# A nanobody against a hemerythrin-like protein from Magnetospirillum

The surface covered by this nanobody lay across two helical stretches and the N-terminal loop of its target, a hemerythrin-like domain-containing protein from Magnetospirillum. All structures and outcomes described here were computed, and none was measured in an experiment.

Target sequence, possibly one domain of the full protein: MDGLNVGVAALDEAHRDMFYLMGDLSEAVHAKSVRAALAMARDFVAKVEGHFDVEGEMMTRLGFPGAAVHQAKHAATRDKVIDLERALSDENLGLASSILGELESVYFRELLNEDMILANYSSAQAS

Starting nanobody, 113 residues: QVQLQESGGGLVQAGGSLRLSCAASGNTSSIYLMGWYRQAPGKEREFVAAIFVSGNTIYADSVKGRFTISRDNAKNTVYLQMNSLKPEDTAVYYCASLNPDYWGQGTQVTVSS

Modelled complex:
């Protein structure tokens, strides 16, 4: 779904990949495929960290004034993704399912909003 | 290229209601995320609402409280109930999905004063 795009190709590509992997992960948890879900969760942690690294470099390069707020939301989201991996490592599928629901309803909505603010700032600097 | 099929658009007076539907044709796979976008003449396409296979929803601020998105996972179909319609809701409404990716061709919604 391209419509969740923030208008910066690198950010949009990462968001699509994360949502796509969330879909695969949700299916694996529902199917009770614990080993597959755990492998996907580890990949998800890596993708989320990579996305945050790209944004961190972007914010530094631009002198983005909202960087502290943005990084705080990164930390909260990162903690939740790590909690998901831990729940799957413990084979706690109920907790894993609950954490996926929180990622969908709260954390990634906030992430997309903050990334839109950053993308708009980036565009204003380039003009 | 696989496309989503929108229906339910039309002309309605301000304050009225419409219900849009969007179904994926020929697809046997579950769709993780489905949603709606709209584009008014001379304006950029904007996000309206989306719903996860879990039933969790996301709404644009401009439609919160007036629009309700829902889905029937067995049919891979999403619905958008639009209440308290305003002339500024006039647009072509597009359905889109992720995992797997599908596109709609759009349905016109026109709200007259």
């Amino acid at each position: 779904m391209d419509g969740l795009n923030v208008g910066v190709a690198a950010l949009d590509e990462a968001h699509r990949d994360m949502f796509y992997l969330m879909g695969d992960l949700s299916e694996a948890v529902h199917a009770k495929s614990v080993r597959a879900a755990l492998a996907m969760a580890r990949d998800f942690v890596a993708k989320v960290e990579g996305h945050f690294d790209v944004e961190g470099e972007m914010m530094t390069r631009l002198g983005f004034p909202g960087a502290a707020v943005h990084q705080a939301k990164h930390a909260a989201t990162r903690d939740k993704v790590i909690d998901l991996e831990r729940a799957l490592s413990d084979e706690n599928l109920g907790l894993a399912s609950s954490i996926l629901g929180e990622l969908e309803s709260v954390y990634f909505r906030e992430l997309l909003n903050e990334d839109m603010i950053l993308a708009n700032y980036s565009s204003a600097q380039a003009s | 290229q696989v496309q989503l099929q929108e229906s339910g658009g039309g002309l309605v007076q301000a304050g009225g209601s419409l219900r849009l539907s969007c179904a994926a044709s020929g697809n046997t796979s579950s769709i993780y995320l489905m949603g709606w976008y709209r584009q008014a003449p001379g304006k950029e396409r904007e996000f309206v609402a989306a719903i996860f296979v879990s039933g969790n929803t996301i709404y644009a601020d401009s439609v919160k409280g007036r629009f309700t998105i829902s889905r029937d996972n067995a049919k891979n179909t999403v619905y958008l109930q639009m209440n308290s319609l305003k002339p500024e809701d006039t647009a072509v409404y597009y359905c889109a999905s992720l995992n797997p990716d599908y596109w709609g061709q759009g349905t016109q919604v026109t709200v007259s004063s």

Residues are numbered sequentially along each chain, without an antibody numbering scheme. In the starting model, the binder's CDR1 lay against target Met1, Met22, Gly23 and Glu104. CDR2 covered target Phe19 and the stretch from Gly101 to Arg109, CDR3 reached the region around Tyr20, and the framework met the N-terminal loop. Each variant was made from the working design, the best one up to that point, and compared with it.

1. I58T, in CDR2, was predicted to diminish binding sharply. Binder Ile58 had packed against target Arg109, and with threonine the complex could no longer be modelled with confidence. Threonine keeps the branched shape but is shorter and more polar, so it probably offered too little nonpolar surface at this position.

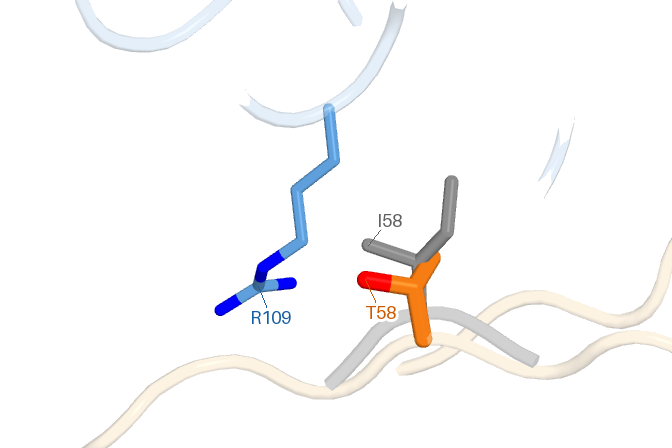
I58T near target Arg109, overlaid on the earlier pose, with the old side chain gray, the new one orange and target residues blue. Only one of the repeated predictions is pictured each time, with dashes for its possible hydrogen bonds; the text follows the consensus of the predictions, so the two can differ.

2. For Y32F, in CDR1, the predicted effect was strongly negative. Binder Tyr32 had rested on target Met22, Gly23 and Glu104 and formed a hydrogen bond to that glutamate. The variant had no reliable pose. Since phenylalanine lacks only the hydroxyl, that group appeared important, plausibly as a hydrogen-bond donor to the carboxylate.

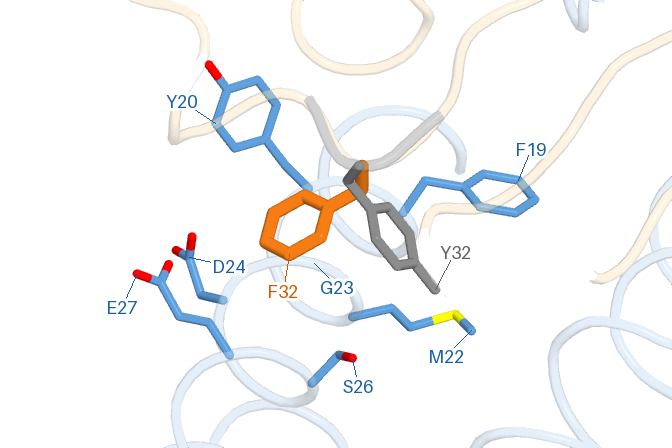
Y32F overlaid on the earlier pose, near target Phe19, Met22, Gly23 and Ser26.

3. S54P + D101E was predicted to impair binding severely. Binder Ser54, in CDR2, had hydrogen-bonded to target Glu104, while Asp101, in CDR3, only grazed Met1, Arg16 and Tyr20. No dependable pose emerged. Proline removes a hydroxyl and restricts the backbone, which looks more disruptive than lengthening an acid, but the two edits were not tested apart.

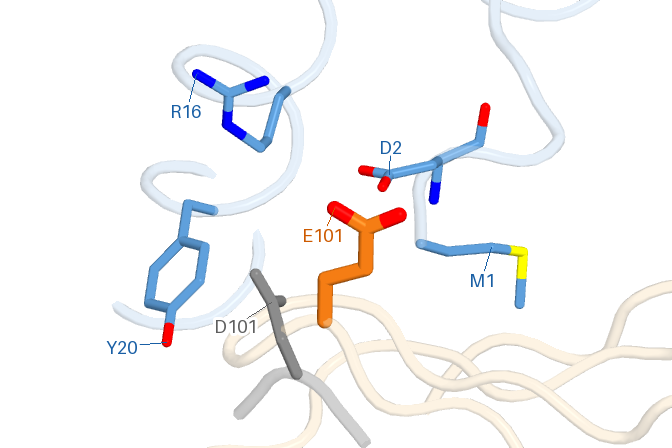
D101E overlaid on the earlier pose, near target Met1, Asp2, Arg16 and Tyr20.

4. A50G + T57L, both in CDR2, was predicted to boost binding greatly, and the variant became the working design. Binder Ala50 had only brushed target Met1, and neither Thr57 nor the two new residues held a steady target contact. The pose shifted, however: binder Tyr32 gained packing on target Phe19, and Leu33 and Phe47 on Phe108. Binder Asn56 lost its packing on Ser105, and Leu98 its packing on Arg16 and Tyr20. The benefit seemed indirect, perhaps a closer seating on the two target phenylalanines, and could not be assigned to either edit.

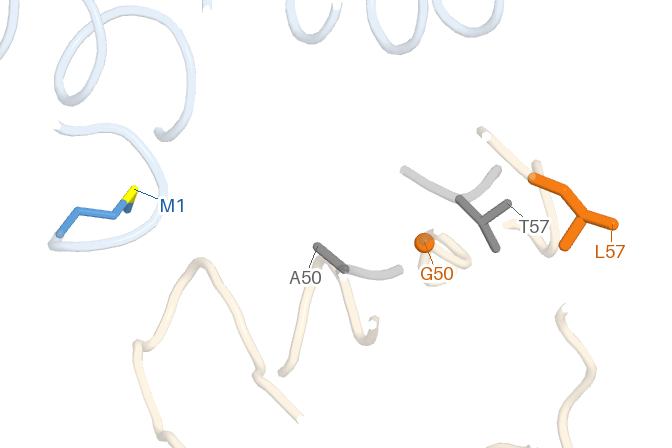
A50G + T57L, shown with target Met1.

5. P100E + D101L, in CDR3, had a large negative predicted effect. Binder Pro100 had lightly touched target Tyr20, and Asp101 now packed on Met1. The variant could not be placed confidently on the target. Such sparse contacts hardly explain the result, although removing a proline and moving a charge may have altered the shape of this short loop.

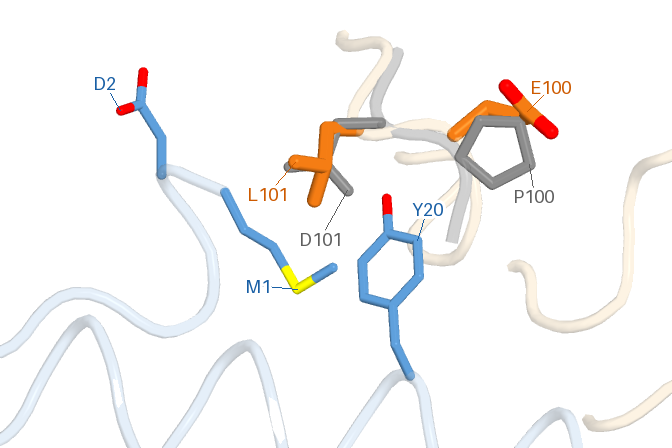
P100E + D101L overlaid on the earlier pose, near target Met1, Asp2 and Tyr20.

6. With L33I + F52L, binding was predicted to diminish greatly. Binder Leu33, in CDR1, had packed on target Phe19 and Phe108, and Phe52, in CDR2, on Phe19 and Glu104. The model found no convincing arrangement. Both replacements were hydrophobic, but one moved a branch toward the backbone and the other removed a flat ring, suggesting that shape mattered around Phe19.

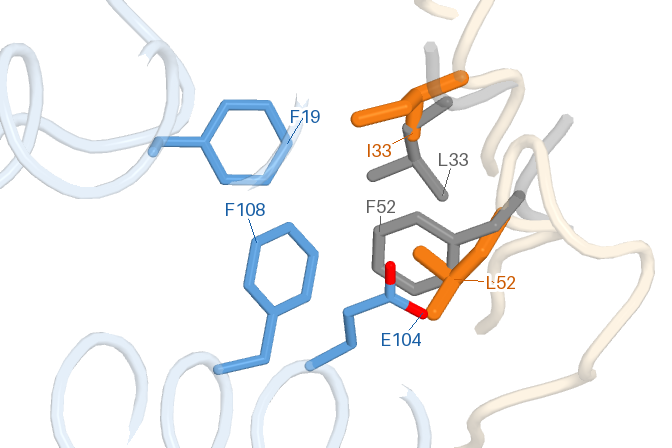
L33I + F52L overlaid on the earlier pose, near target Phe19, Glu104 and Phe108.

7. Y32N + N99D was predicted to impair binding heavily. Binder Tyr32 had spanned target Phe19, Met22, Gly23, Ser26 and Glu104, keeping its hydrogen bond to the last, and Asn99, in CDR3, had packed on Phe19 and Tyr20. The pose became uncertain. Asparagine cannot cover the area of a tyrosine, and the new aspartate brought negative charge toward a helix bearing Asp24 and Glu27. Either could have been responsible.

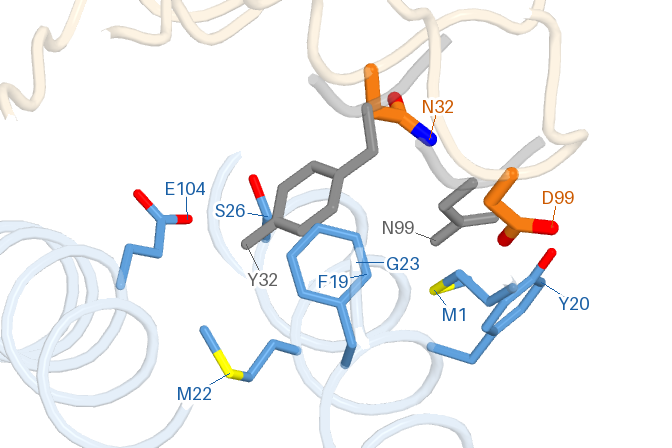
Y32N + N99D overlaid on the earlier pose, near target Phe19, Tyr20, Met22, Gly23 and Glu104.

8. The predicted effect of F52Y + N99D was also strongly negative. Binder Phe52 and Asn99 had both contacted target Phe19, and no trustworthy pose remained after their replacement. The added hydroxyl may have been hard to accommodate among packed side chains. N99D had now appeared in two unfavorable variants, though never alone.

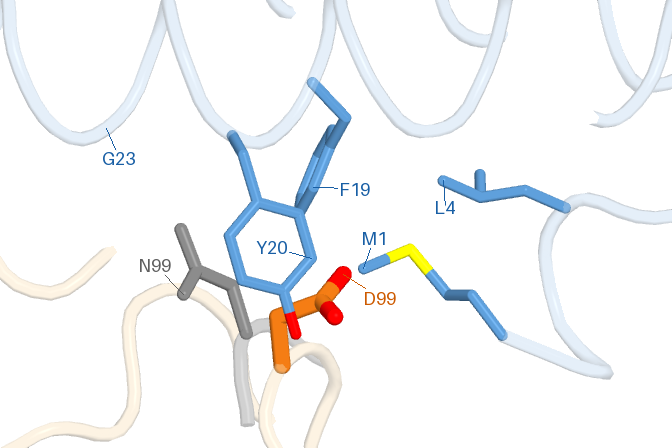
N99D overlaid on the earlier pose, near target Phe19, Tyr20 and Gly23.

9. Y32W + L33F, in CDR1, was predicted to diminish binding by a wide margin. The original binder pair had covered the target from Phe19 and Gly23 across to Glu104 and Phe108, whereas the larger pair gave no settled pose. Crowding is a reasonable inference, and tryptophan also lacks the hydroxyl that tyrosine could offer Glu104.

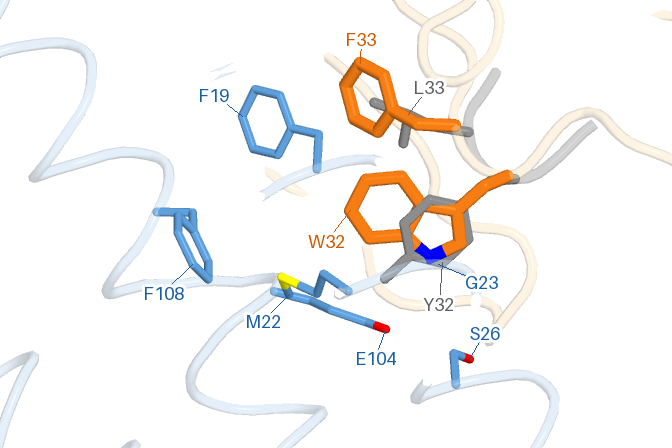
Y32W + L33F with target Phe19, Met22, Gly23, Glu104 and Phe108.

10. L33I + D101V was predicted to impair binding greatly. Binder Leu33 had lain against both target phenylalanines, and Asp101 against Met1. The variant's placement was unreliable. Isoleucine and valine both branch next to the backbone, which may have disturbed the packing of CDR1 or the course of CDR3. As before, L33I was not isolated.

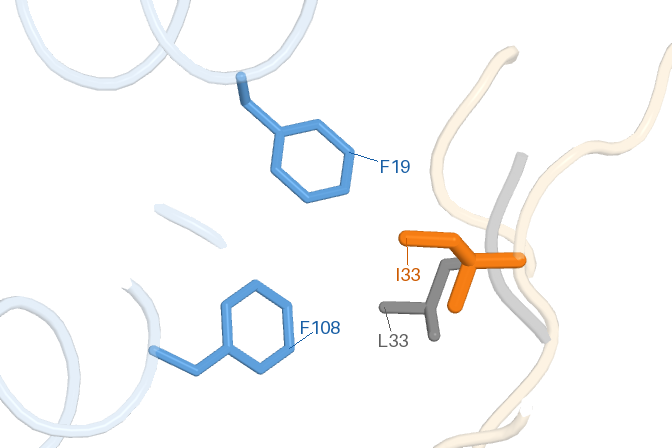
L33I overlaid on the earlier pose, near target Phe19 and Phe108.

11. For N99M + D101I, in CDR3, the predicted effect was large and negative. Binder Asn99 had packed on target Phe19 and Tyr20, and Asp101 on Met1. Hydrophobic residues might seem to suit such neighbors, yet no confident complex was obtained. Charged target residues also border this patch, so removing both polar groups may have left it poorly matched.

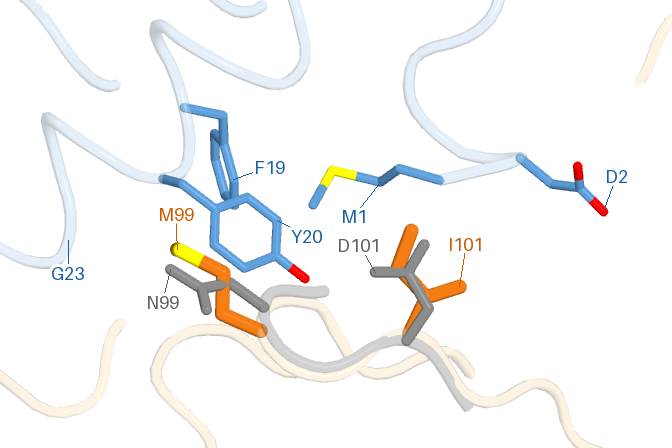
N99M + D101I overlaid on the earlier pose, near target Met1, Asp2, Phe19 and Tyr20.

12. F52P + N56K, in CDR2, was predicted to diminish binding severely. Binder Phe52 had packed on target Phe19 and Glu104, while Asn56 hydrogen-bonded to Glu104 and the backbone of Gly101. The pose was left unresolved. Lysine could in principle pair with the glutamate, but any such gain did not offset the changes, which included exchanging an aromatic ring for a backbone-constraining proline.

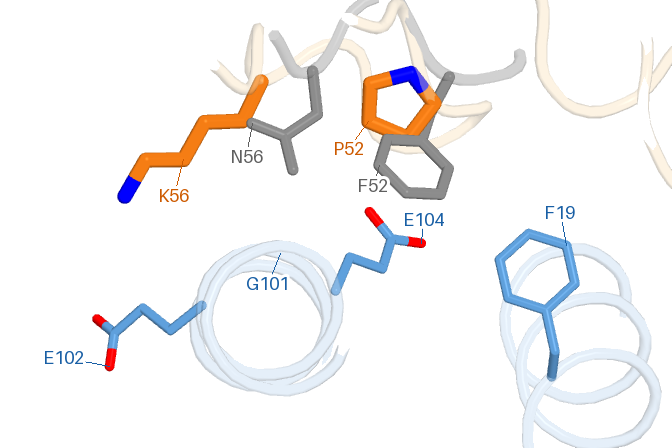
F52P + N56K overlaid on the earlier pose, near target Phe19, Gly101, Glu102 and Glu104.

13. Y32F + P100H had a strongly negative predicted effect. Binder Tyr32 had still been hydrogen-bonded to target Glu104, whereas Pro100 was only marginally in contact with Tyr20. The model gave no firm pose. The result agreed with that of Y32F alone in the starting design, so it said little about histidine at position 100.

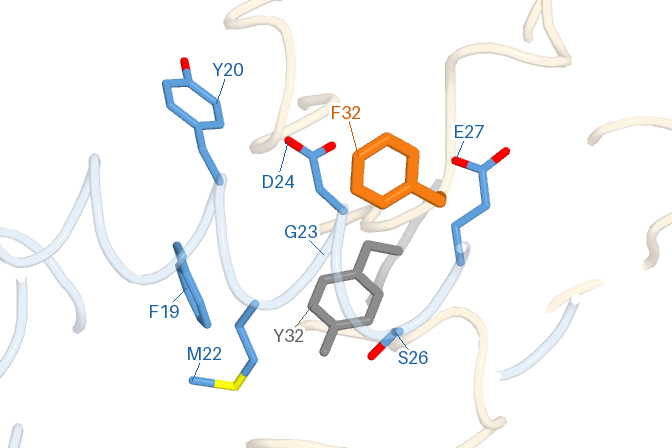
Y32F with target Phe19, Met22, Gly23 and Ser26.

14. N99R, in CDR3, was predicted to improve binding, and it was carried into the working design. Binder Arg99 kept the asparagine's packing on target Phe19 and Tyr20, extended it to Gly23, and formed salt bridges with Asp24 and Glu27. Binder Asp101 also gained a salt bridge with target Arg16. Arginine probably suited the site because its long chain could lie along the helix while its positive tip reached two acids one turn apart.

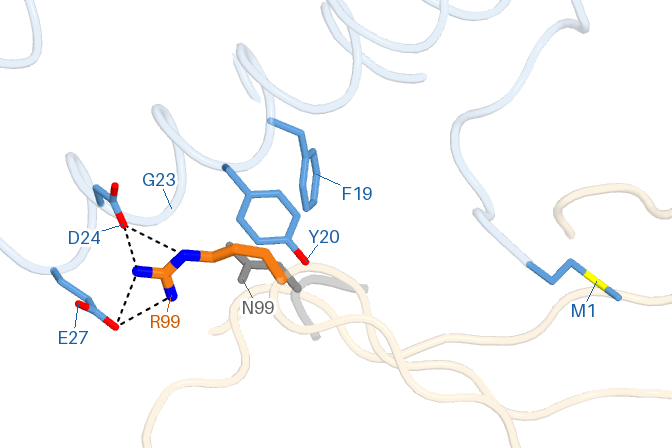
N99R with target Phe19, Tyr20, Gly23, Asp24 and Glu27.

15. R99T was predicted to impair binding greatly. Binder Thr99 still packed on target Phe19 and Tyr20, but the Gly23 contact and both salt bridges disappeared, as did a hydrogen bond from binder Asp101 to Tyr20. Because the aromatic contacts survived, the comparison pointed to reach and positive charge as the arginine's main contributions.

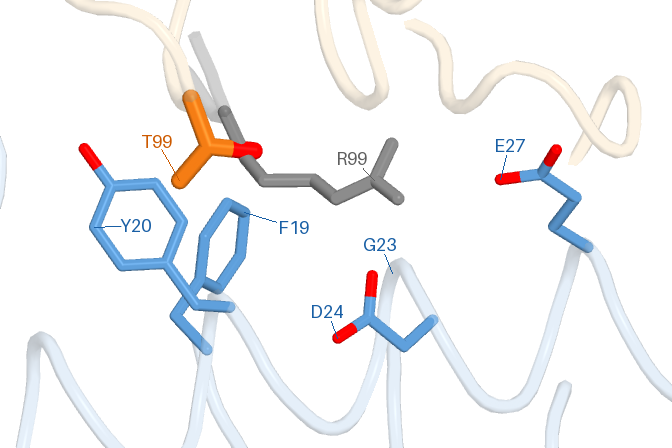
R99T with target Phe19, Tyr20, Gly23, Asp24 and Glu27.

16. With L98D + R99N, in CDR3, the predicted effect was heavily negative. Binder Leu98 had packed on target Leu4 and Phe19, and Arg99 had paired with Asp24 and Glu27. No credible pose was found. Asn99 had supported a pose in the previous working design, so the further disruption implicated Asp98, probably because it put a charge against nonpolar side chains.

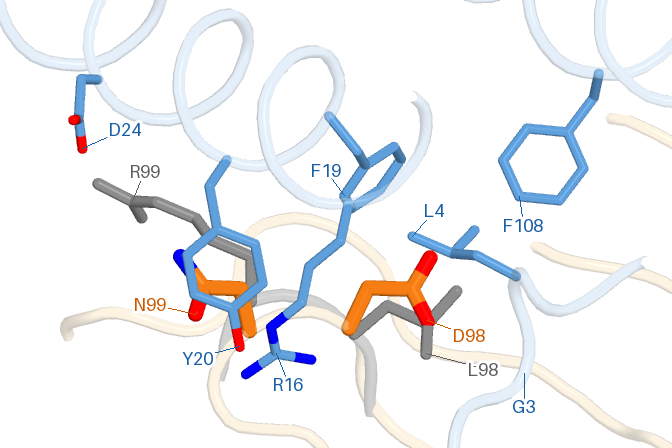
L98D + R99N overlaid on the earlier pose, near target Leu4, Phe19, Tyr20 and Asp24.

17. F52S + S54D, in CDR2, was predicted to diminish binding sharply. Binder Phe52 had by now packed on target Phe19, Glu104 and Phe108, and Ser54 had hydrogen-bonded to Glu104. The variant could not be positioned with confidence. Serine would leave much of the ring's space empty, and aspartate would set a negative charge beside the glutamate, so both edits were plausible causes.

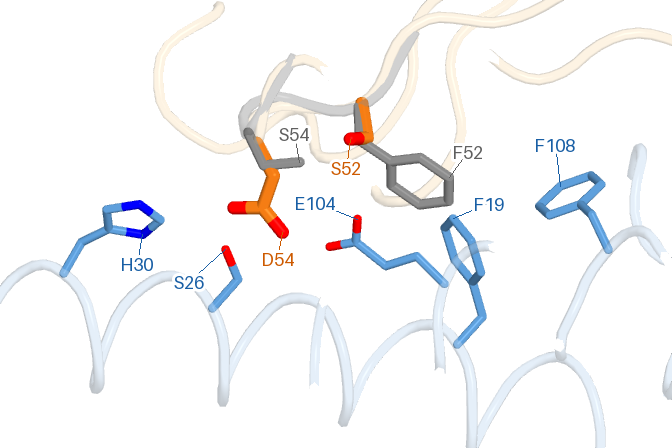
F52S + S54D overlaid on the earlier pose, near target Phe19, Glu104 and Phe108.

18. N56Y + L98I was predicted to impair binding substantially. In CDR2, binder Asn56 had hydrogen-bonded to target Glu104, Ser105 and the backbone of Gly101, whereas Tyr56 only packed on Ser105. In CDR3, Ile98 kept the leucine's partners, Leu4 and Phe19. The visible loss was at position 56, where the ring may have fitted poorly, but a subtler cost from isoleucine could not be excluded.

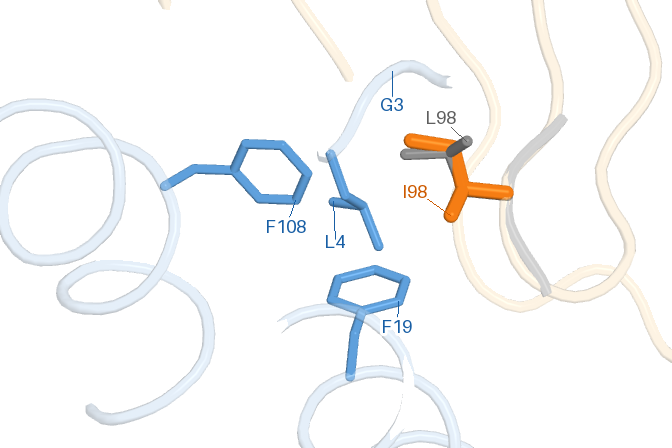
L98I with target Gly3, Leu4, Phe19 and Phe108.

19. N56I was predicted to leave binding essentially unchanged, and the working design kept its asparagine. Binder Ile56 replaced the hydrogen bonds with packing on the same target residues, Gly101, Glu104 and Ser105. Contact with target Phe108 was gained by binder Leu98 and lost by Phe52. The hydrogen bonds of Asn56 therefore seemed dispensable when a compact side chain covered the same patch.

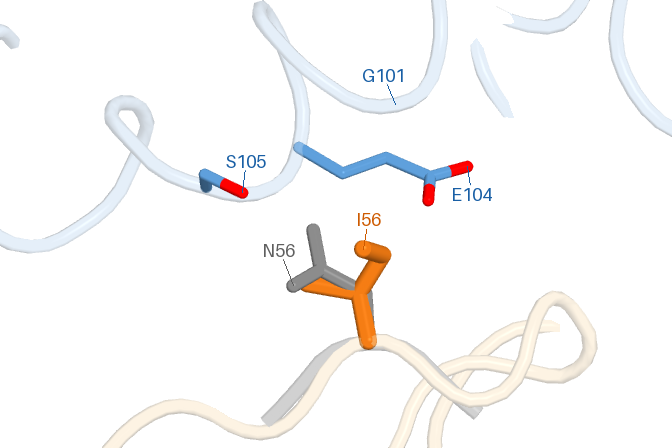
N56I with target Gly101, Glu104 and Ser105.

The best design overall was variant 14, carrying A50G + T57L + N99R. Its interface was modelled with confidence, and it was predicted to bind far better than the starting nanobody.

Final sequence: QVQLQESGGGLVQAGGSLRLSCAASGNTSSIYLMGWYRQAPGKEREFVAGIFVSGNLIYADSVKGRFTISRDNAKNTVYLQMNSLKPEDTAVYYCASLRPDYWGQGTQVTVSS

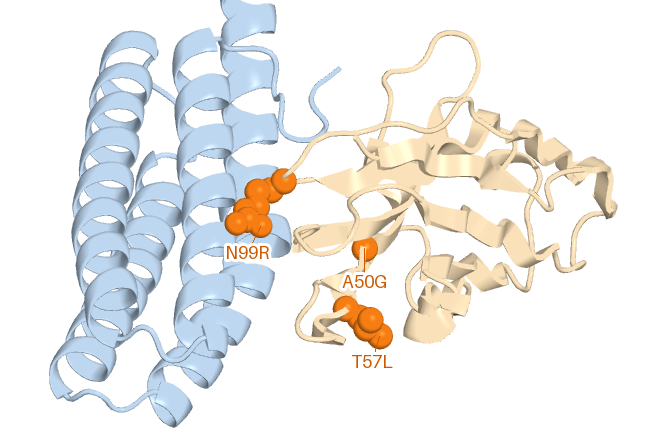
The final complex, with the target pale blue, the binder pale orange and the side chains that differ from the start as orange spheres.

On this target, the predictions favored a closely fitted nonpolar center with specific polar partners around it. Target Phe19 and Phe108 formed that center, covered by binder Leu33 and Phe52, with Leu98 on Phe19 and Phe47 and Ile58 on Phe108. Target Glu104 was best served by the hydroxyl-bearing ring of binder Tyr32, accompanied by Ser54, while position 56 accepted asparagine or isoleucine. Target Asp24 and Glu27 favored a long, positive side chain, arginine, at binder position 99, and Asp101 beside it paired with target Arg16. Framework residues Tyr37, Arg45 and Trp103 met the N-terminal loop but were never varied. Gly50 and Leu57 were favored as a pair, apparently through their effect on the pose.

The predictions argued most directly against removing the Tyr32 hydroxyl, putting threonine at 58, shortening Arg99 or placing an acid at 98. On the weaker evidence of paired edits, they also discouraged reshaping Leu33 or Phe52, introducing proline into CDR2, adding acids near the target's carboxylates, and replacing Pro100 or Asp101.